Q: The target is bacterial 7,8-dihydroneopterin aldolase, and the binder is a nanobody.

Target sequence: MRARRGADGGPGYRGAVTVTVELYGLEVAGAHGVEEEERRRPQPFLYDLWLEVPDAATSDRLEATVDYRDVVSCVQEVSAGRQFQLLEAMAAAVADALVDGFELEAARVRVRKPSVRLEASVEWTAATVERRRP

Starting nanobody: EVQLVESGGGLVQPGGSLRLSCTASGMIGVIIRMGWYRQAPGNQRELAATINKNGSTRYADSVKGRFTISRDKNTVYLQMNSLKPEDTAVYYCHLMLLGDDGRVNNYWGQGTQVTVSS

A model of the two together, with the target as the first chain:
Amino acid sequence: MRARRGADGGPGYRGAVTVTVELYGLEVAGAHGVEEEERRRPQPFLYDLWLEVPDAATSDRLEATVDYRDVVSCVQEVSAGRQFQLLEAMAAAVADALVDGFELEAARVRVRKPSVRLEASVEWTAATVERRRP
Amino acid sequence: EVQLVESGGGLVQPGGSLRLSCTASGMIGVIIRMGWYRQAPGNQRELAATINKNGSTRYADSVKGRFTISRDKNTVYLQMNSLKPEDTAVYYCHLMLLGDDGRVNNYWGQGTQVTVSS
Repeated sequence: MRARRGADGGPGYRGAVTVTVELYGLEVAGAHGVEEEERRRPQPFLYDLWLEVPDAATSDRLEATVDYRDVVSCVQEVSAGRQFQLLEAMAAAVADALVDGFELEAARVRVRKPSVRLEASVEWTAATVERRRP
Repeated sequence: EVQLVESGGGLVQPGGSLRLSCTASGMIGVIIRMGWYRQAPGNQRELAATINKNGSTRYADSVKGRFTISRDKNTVYLQMNSLKPEDTAVYYCHLMLLGDDGRVNNYWGQGTQVTVSS
């Protein structure tokens, strides 16, 4: 039996309050990239997360909140569990895992690649994916 | 198929102790978190305690200092001391698993009854 999804309001209920829990700059080393040489050893990637949690999360109850330590563990394991070529795929995989694992209303995930080299000065490139609970 | 087998529930007097165990089997993937949730009649299921893959634990305020969660491989334990009538509930084992397909799934045991009554 899967964990119960967030609840909608009943009769007379005002619309659900959406809370976004945020985590920025989670650094996870991973052997990802389009070129095979990039995948030979880990390089740093930064994850930025926007997690929309169910209305119950505003109740100041432990079971209604997301534990950042579990979120970090999940992101780390998704990264470690396969090699990705594209930032888009990395962001999508993390977003899917977070929405399903933590019963979120939505997860928006940005993966930043700071070690990119381009003809111009660029601090990083990134891809952002948002998954919403179906 | 993933299966969770719980044991250790029962009837105990106030102040007593019980030790719950839950063994997970049939898994392919990485355990992100295991834990115990409980549901008293008329209430929603609520967190009691969790332990993640790195050993970090989390407890509901109502059980802190009385309950201790621990894990040995695929088995999670809940040591429940100084039990009170309000601890009476069905206790469900919970597993959060990152499968080899890259998906995260949550699994629940069938539940074990804990009754604290004189």

How does this design sit?

A: All structures and binding effects here are computed predictions, with no experimental measurement behind them. Numbering is sequential along each chain, not by an antibody scheme.

The nanobody covers a mostly helical patch. From CDR1, Val30 and Ile32 rest against target Glu77, and Arg33 forms a salt bridge with target Asp70. CDR2 runs along target Arg69, Asp70, Ser73 and Glu77, making largely polar contacts. From CDR3, Met96, Leu98 and Val104 cover target Glu77, Val78, Ala97, Gly101 and Phe102.

Q: The first round swaps binder Ile32 to Arg, Asn52 to Tyr, Leu98 to Tyr and Val104 to Leu. What happens?

A: The variant is predicted to bind much more weakly, and has no reliable pose. Every new side chain is larger, including at position 32, which lay against target Cys74 and Glu77. Crowding is plausible, but no single swap can be blamed.

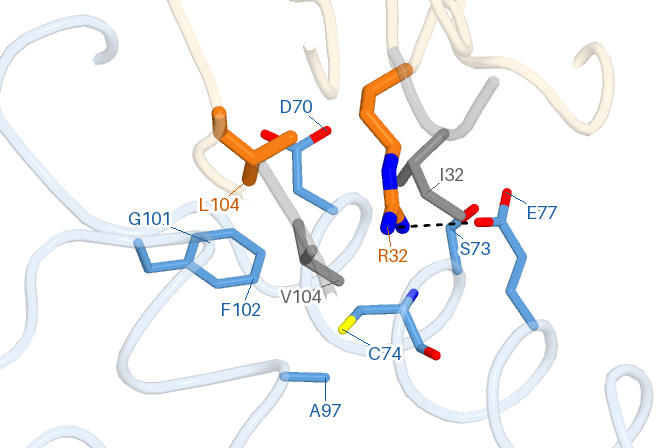
Ile32 to Arg and Val104 to Leu near target Cys74, Glu77 and Ala97, with old side chains gray, new ones orange and target residues blue. Each close-up shows one of several predicted models, with close polar atoms joined by dashes; the text follows the consensus of the predictions, so the two can differ.

Q: What about binder Ser56 to Asn?

A: This is computed to be favorable, and becomes the current lead. Both residues lie against target Arg69, while binder Arg58 loses its salt bridge to target Asp67. The longer amide may fit the arginine better, but the contacts do not explain the gain.

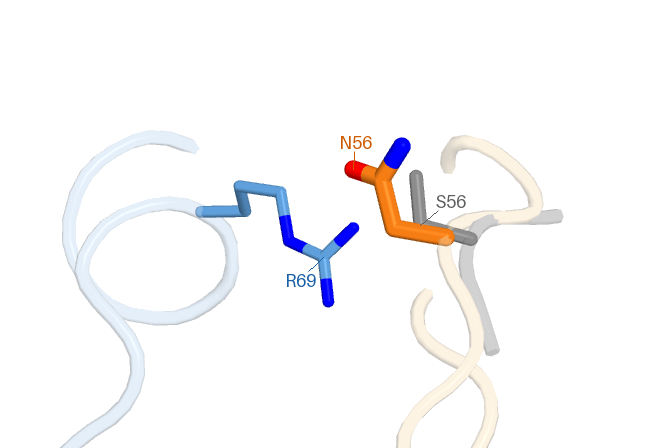
Ser56 to Asn beside target Arg69.

Q: And binder Met96 to Gln with Val104 to Leu?

A: A far weaker binder is expected, with no dependable placement. Met96 covered target Gly101 and Phe102, and Val104 met Ala97 and Gly101. A polar amide may suit the phenyl ring poorly, or leucine may be too large.

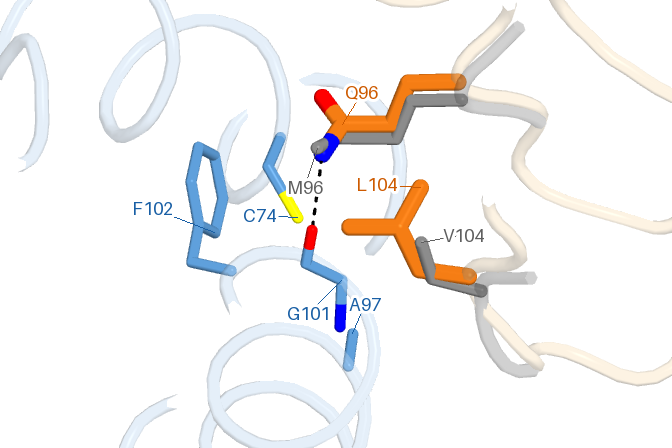
Met96 to Gln and Val104 to Leu near target Ala97, Gly101 and Phe102.

Q: How do binder Val30 to Ser and Arg33 to Lys fare?

A: The pair is predicted to bind more tightly, and joins Asn56 in the current lead. Valine only leaned on target Glu77, whereas serine hydrogen-bonds to it, and lysine keeps the salt bridge to target Asp70. Binder Ile32 now reaches target Ser73, and binder Asn52 adds hydrogen bonds to that serine and the target's Arg69 backbone. A richer polar network may be the reason, though the credit cannot be divided.

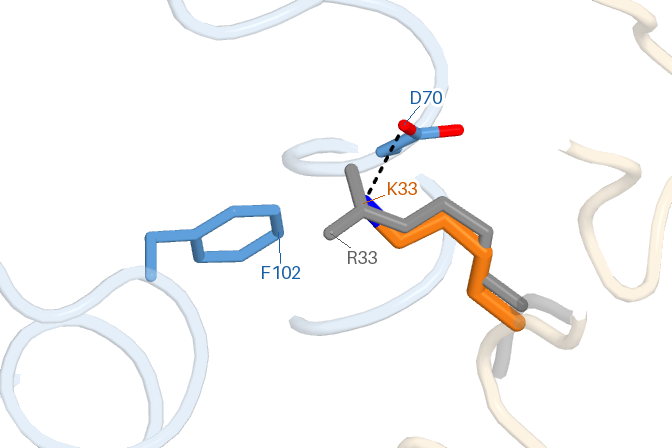
Arg33 to Lys near target Asp70 and Phe102.

Q: Next come binder Asn56 to Leu and Val104 to Glu.

A: They are computed to be strongly unfavorable, and the pose becomes uncertain. Leucine removes a polar neighbor of target Arg69. Glutamate replaces a hydrophobic contact with target Ala97 and brings negative charge near target Asp100, which could be costly.

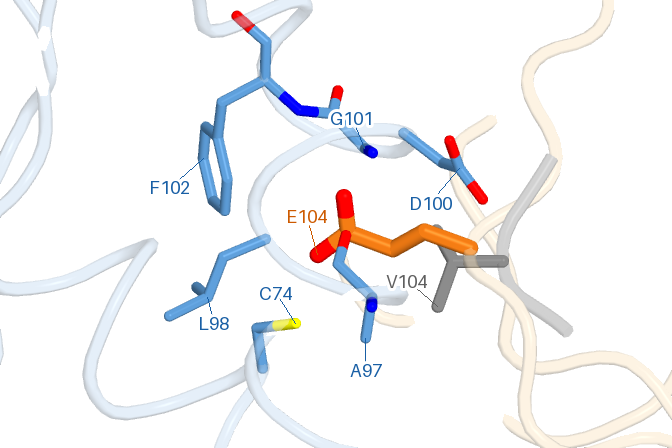
Val104 to Glu near target Ala97 and Asp100, overlaid on the earlier design's pose.

Q: What of binder Ile31 to Phe, Asn54 to Ser, Leu98 to Trp and Val104 to Ile?

A: Predicted binding is much weaker, without a trustworthy pose. Ile31 only grazed the target, but Asn54 hydrogen-bonded to target Ser73 and Gln76, which serine may be too short to span. Tryptophan and isoleucine could also overfill the spaces by target Val78 and Ala97.

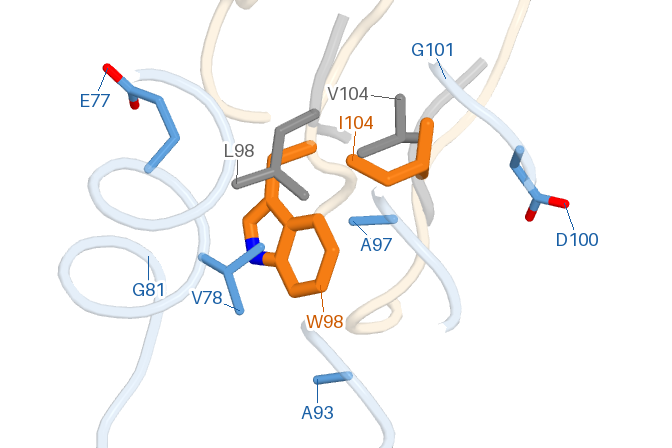
Leu98 to Trp and Val104 to Ile near target Glu77, Val78 and Ala97.

Q: Suppose the binder takes Lys33 to Arg, Thr57 to Ser, Arg58 to Glu and Arg103 to Trp.

A: It is expected to be a much weaker binder, and no clear pose emerges. Arginine at 33 already paired with target Asp70 in the starting design, so other swaps are likelier causes. Glu58 puts an acid where arginine lay against target Asp67, and Trp103 cannot keep the salt bridge to target Asp100.

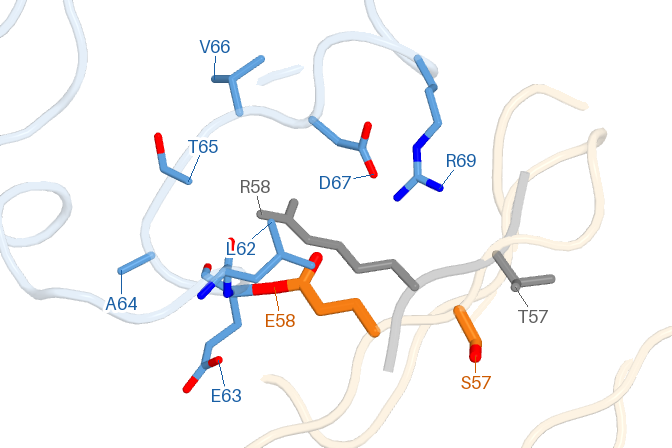
Arg58 to Glu and Thr57 to Ser near target Leu62, Asp67 and Arg69.

Q: What do binder Ile28 to Asn and Lys53 to Ser do?

A: Predicted binding is essentially unchanged, so the current lead stays. Position 28 makes no lasting contact either way. Lys53 had a salt bridge to target Glu77 and a hydrogen bond to Gln76, while serine hydrogen-bonds to Ser73 and Glu77, apparently an even trade. Binder Asn106 also loses its bond to the target's Asp100 backbone.

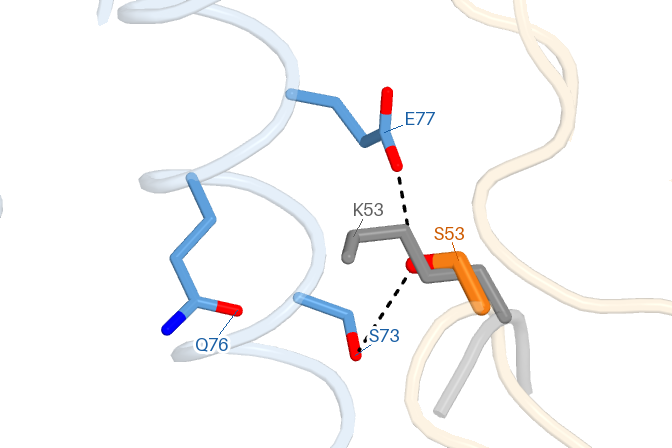
Lys53 to Ser beside target Ser73, Gln76 and Glu77.

Q: And binder Lys53 to Ser with Gly99 to Asn, Asp100 to Ile and Asn106 to His?

A: This combination is expected to be a stronger binder, and all four swaps enter the current lead. Ser53 bonds as in the previous round, which hints that the gain comes from CDR3. Binder positions 99 and 100 make no steady contact before or after, but losing an acid may help near an acidic surface.

His106 keeps the hydrogen bond to the target's Gly101 backbone and gives up the one to target Asp100. Binder Val104 now rests on that aspartate and bonds to it through its own backbone, while binder Arg58 loosens from target Leu62 and Asp67.

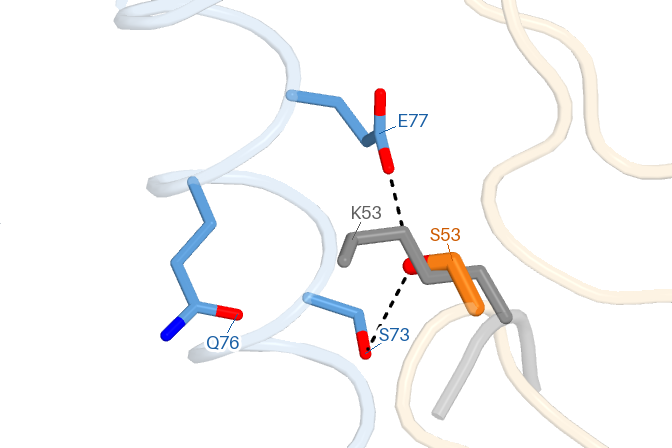
Lys53 to Ser with target Ser73, Gln76 and Glu77.

Q: What does binder Ile32 to Thr do alone?

A: The design is predicted to bind more weakly. Isoleucine covered target Ser73, Cys74 and Glu77, but threonine reaches only Glu77. Binder Asn52 and Asn54 also lose their hydrogen bonds to target Ser73, suggesting that isoleucine's nonpolar bulk helps seat the neighboring loop.

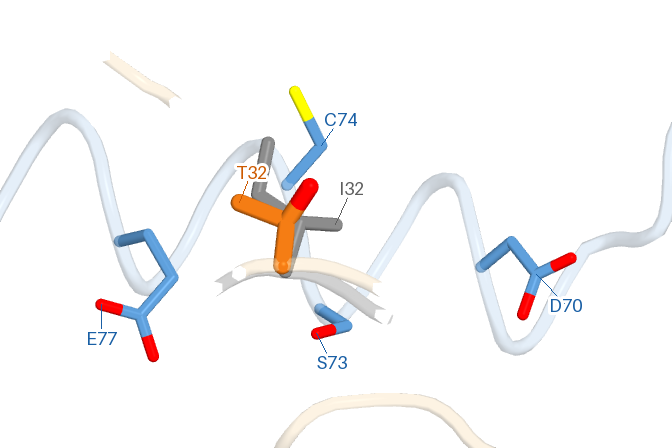
Ile32 to Thr near target Ser73, Cys74 and Glu77.

Q: How about binder Asn52 to Trp, Asn54 to Tyr, Thr57 to Lys and Arg58 to Lys?

A: The set is computed to be highly unfavorable, leaving no credible pose. The asparagines hydrogen-bonded along target Arg69, Asp70, Ser73 and Gln76, and large rings probably cannot reproduce that close fit. Lys57 also adds positive charge near target Arg69.

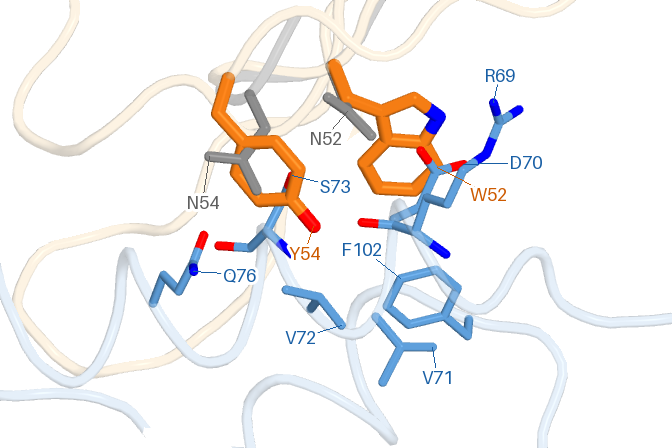
Asn52 to Trp and Asn54 to Tyr near target Asp70, Ser73 and Gln76, overlaid on the earlier design's pose.

Q: Now take binder Asn52 to Asp, Ser53 to Glu, Arg58 to Gly and Met96 to Leu.

A: Binding is predicted to be far weaker, and the placement is unresolved. Asn52 and Ser53 hydrogen-bonded to target Asp70 and Glu77 respectively, so the swaps set acids against acids. Repulsion is a reasonable inference, though the other two swaps may contribute.

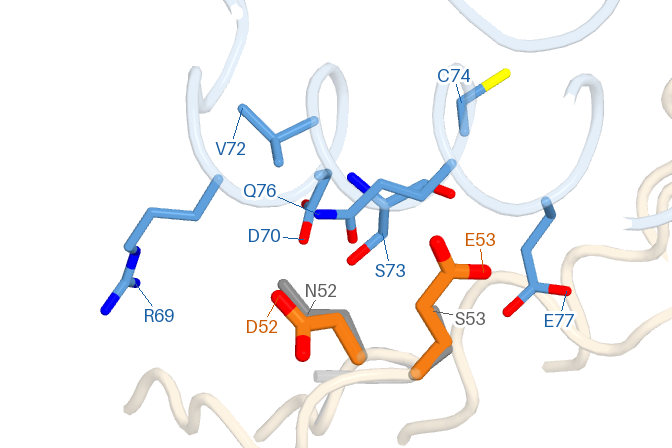
Asn52 to Asp and Ser53 to Glu near target Asp70 and Glu77, overlaid on the earlier design's pose.

Q: What follows from binder Ser30 to Ala and Lys33 to Ala?

A: A weaker binder is expected. Ala30 touches target Glu77 but lacks the hydroxyl to bond with it, and Ala33 loses touch with target Asp70. Binder Arg58 takes up a salt bridge to that aspartate, apparently without making up the loss.

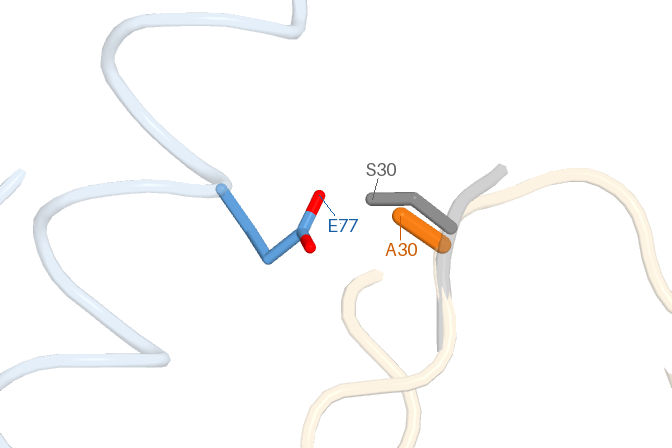
Ser30 to Ala beside target Glu77.

Q: And binder Ile32 to Leu, Ser53 to Asp, Asn54 to Arg and Arg58 to Ile?

A: Together they are predicted to bind much more weakly, with no settled pose. Asp53 would face target Glu77, and arginine may be too long to replace Asn54 at target Ser73 and Gln76. Leucine's different branching could also disturb the fit at target Cys74.

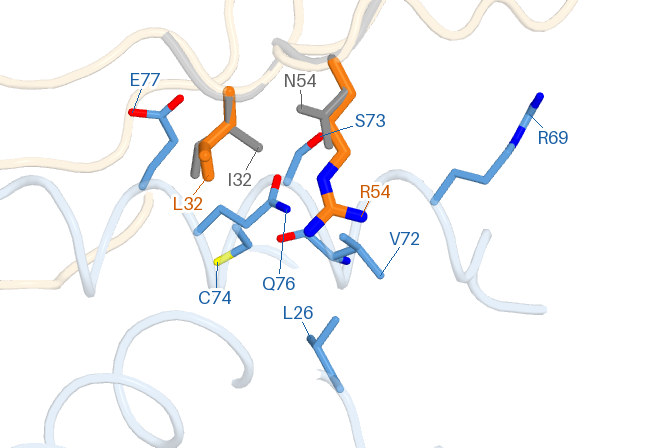
Asn54 to Arg and Ile32 to Leu near target Ser73, Cys74 and Gln76, overlaid on the earlier design's pose.

Q: What about binder Met96 to His by itself?

A: That swap is computed to be strongly unfavorable. Histidine still lies against target Gly101 and Phe102, and even adds a hydrogen bond to the Gly101 backbone. However, binder Ile32 loses target Ser73 and Glu77, and binder Val104 loses its backbone bond to target Asp100. The rigid, polar ring seems to unsettle the surrounding interface where flexible methionine fits.

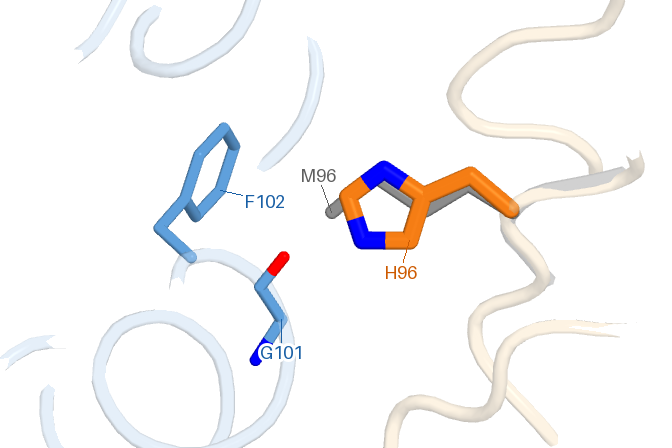
Met96 to His against target Gly101 and Phe102.

Q: How do binder Asn52 to Thr and Arg103 to Lys compare?

A: The variant is expected to be a weaker binder than the current lead. Threonine touches target Ser73 but loses asparagine's hydrogen bonds, and binder Asn54 lets go of Ser73 too, although binder Ile32 gains a backbone bond there. Lys103 only brushes target Asp100, where arginine made a salt bridge. Both swaps shorten the reach, and either could matter.

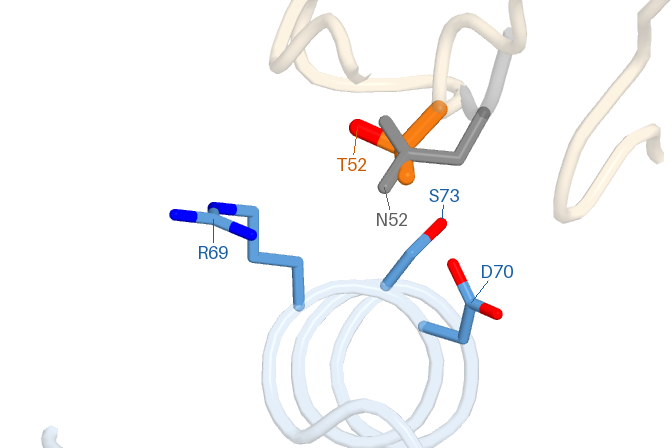
Asn52 to Thr near target Arg69, Asp70 and Ser73.

Q: And binder Ser30 to Thr, Asn56 to Gln, Thr57 to Leu and Arg103 to Pro?

A: Much weaker binding is predicted, with no convincing pose. Proline removes the salt bridge to target Asp100 and may distort CDR3. The other swaps add bulk at contacts with target Glu77 and Arg69, so the cause remains open.

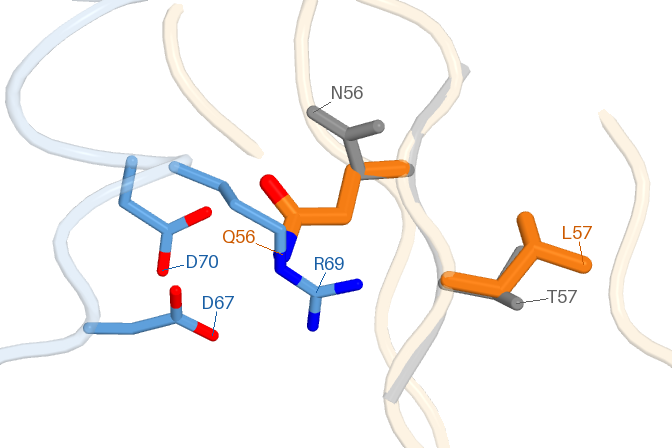
Asn56 to Gln and Thr57 to Leu near target Asp67 and Arg69, overlaid on the earlier design's pose.

Q: Which design comes out best overall?

A: The one from round nine, carrying Ser30, Lys33, Ser53, Asn56, Asn99, Ile100 and His106. It is predicted to bind much more tightly than the start, with a confidently modelled interface.

Final nanobody: EVQLVESGGGLVQPGGSLRLSCTASGMIGSIIKMGWYRQAPGNQRELAATINSNGNTRYADSVKGRFTISRDKNTVYLQMNSLKPEDTAVYYCHLMLLNIDGRVNHYWGQGTQVTVSS

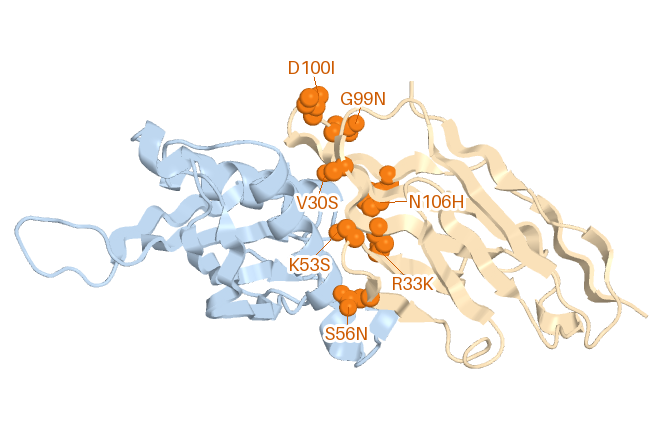
The whole final complex, with the target pale blue, the binder pale orange and side chains that differ from the start as orange spheres.

Q: So what does this target want from a binder?

A: The predictions favor compact hydrogen-bonding side chains along the target helix from Arg69 to Glu77: binder Ser30, Asn52, Ser53 and Asn54, with Asn56 against target Arg69. They favor positive charges at binder Lys33 and Arg103, facing target Asp70 and Asp100.

They also favor well-fitted nonpolar residues. Single swaps support binder Ile32 over target Cys74 and binder Met96 over target Gly101 and Phe102. Binder Leu98 and Val104, over target Val78 and Ala97, look worth keeping, though they change only alongside other swaps.

The predictions argue against threonine at binder position 32 and histidine at 96, even with its added hydrogen bond. Less directly, they discourage acids facing the target's acids, large rings at binder positions 52, 54 and 98, and extra bulk at 104.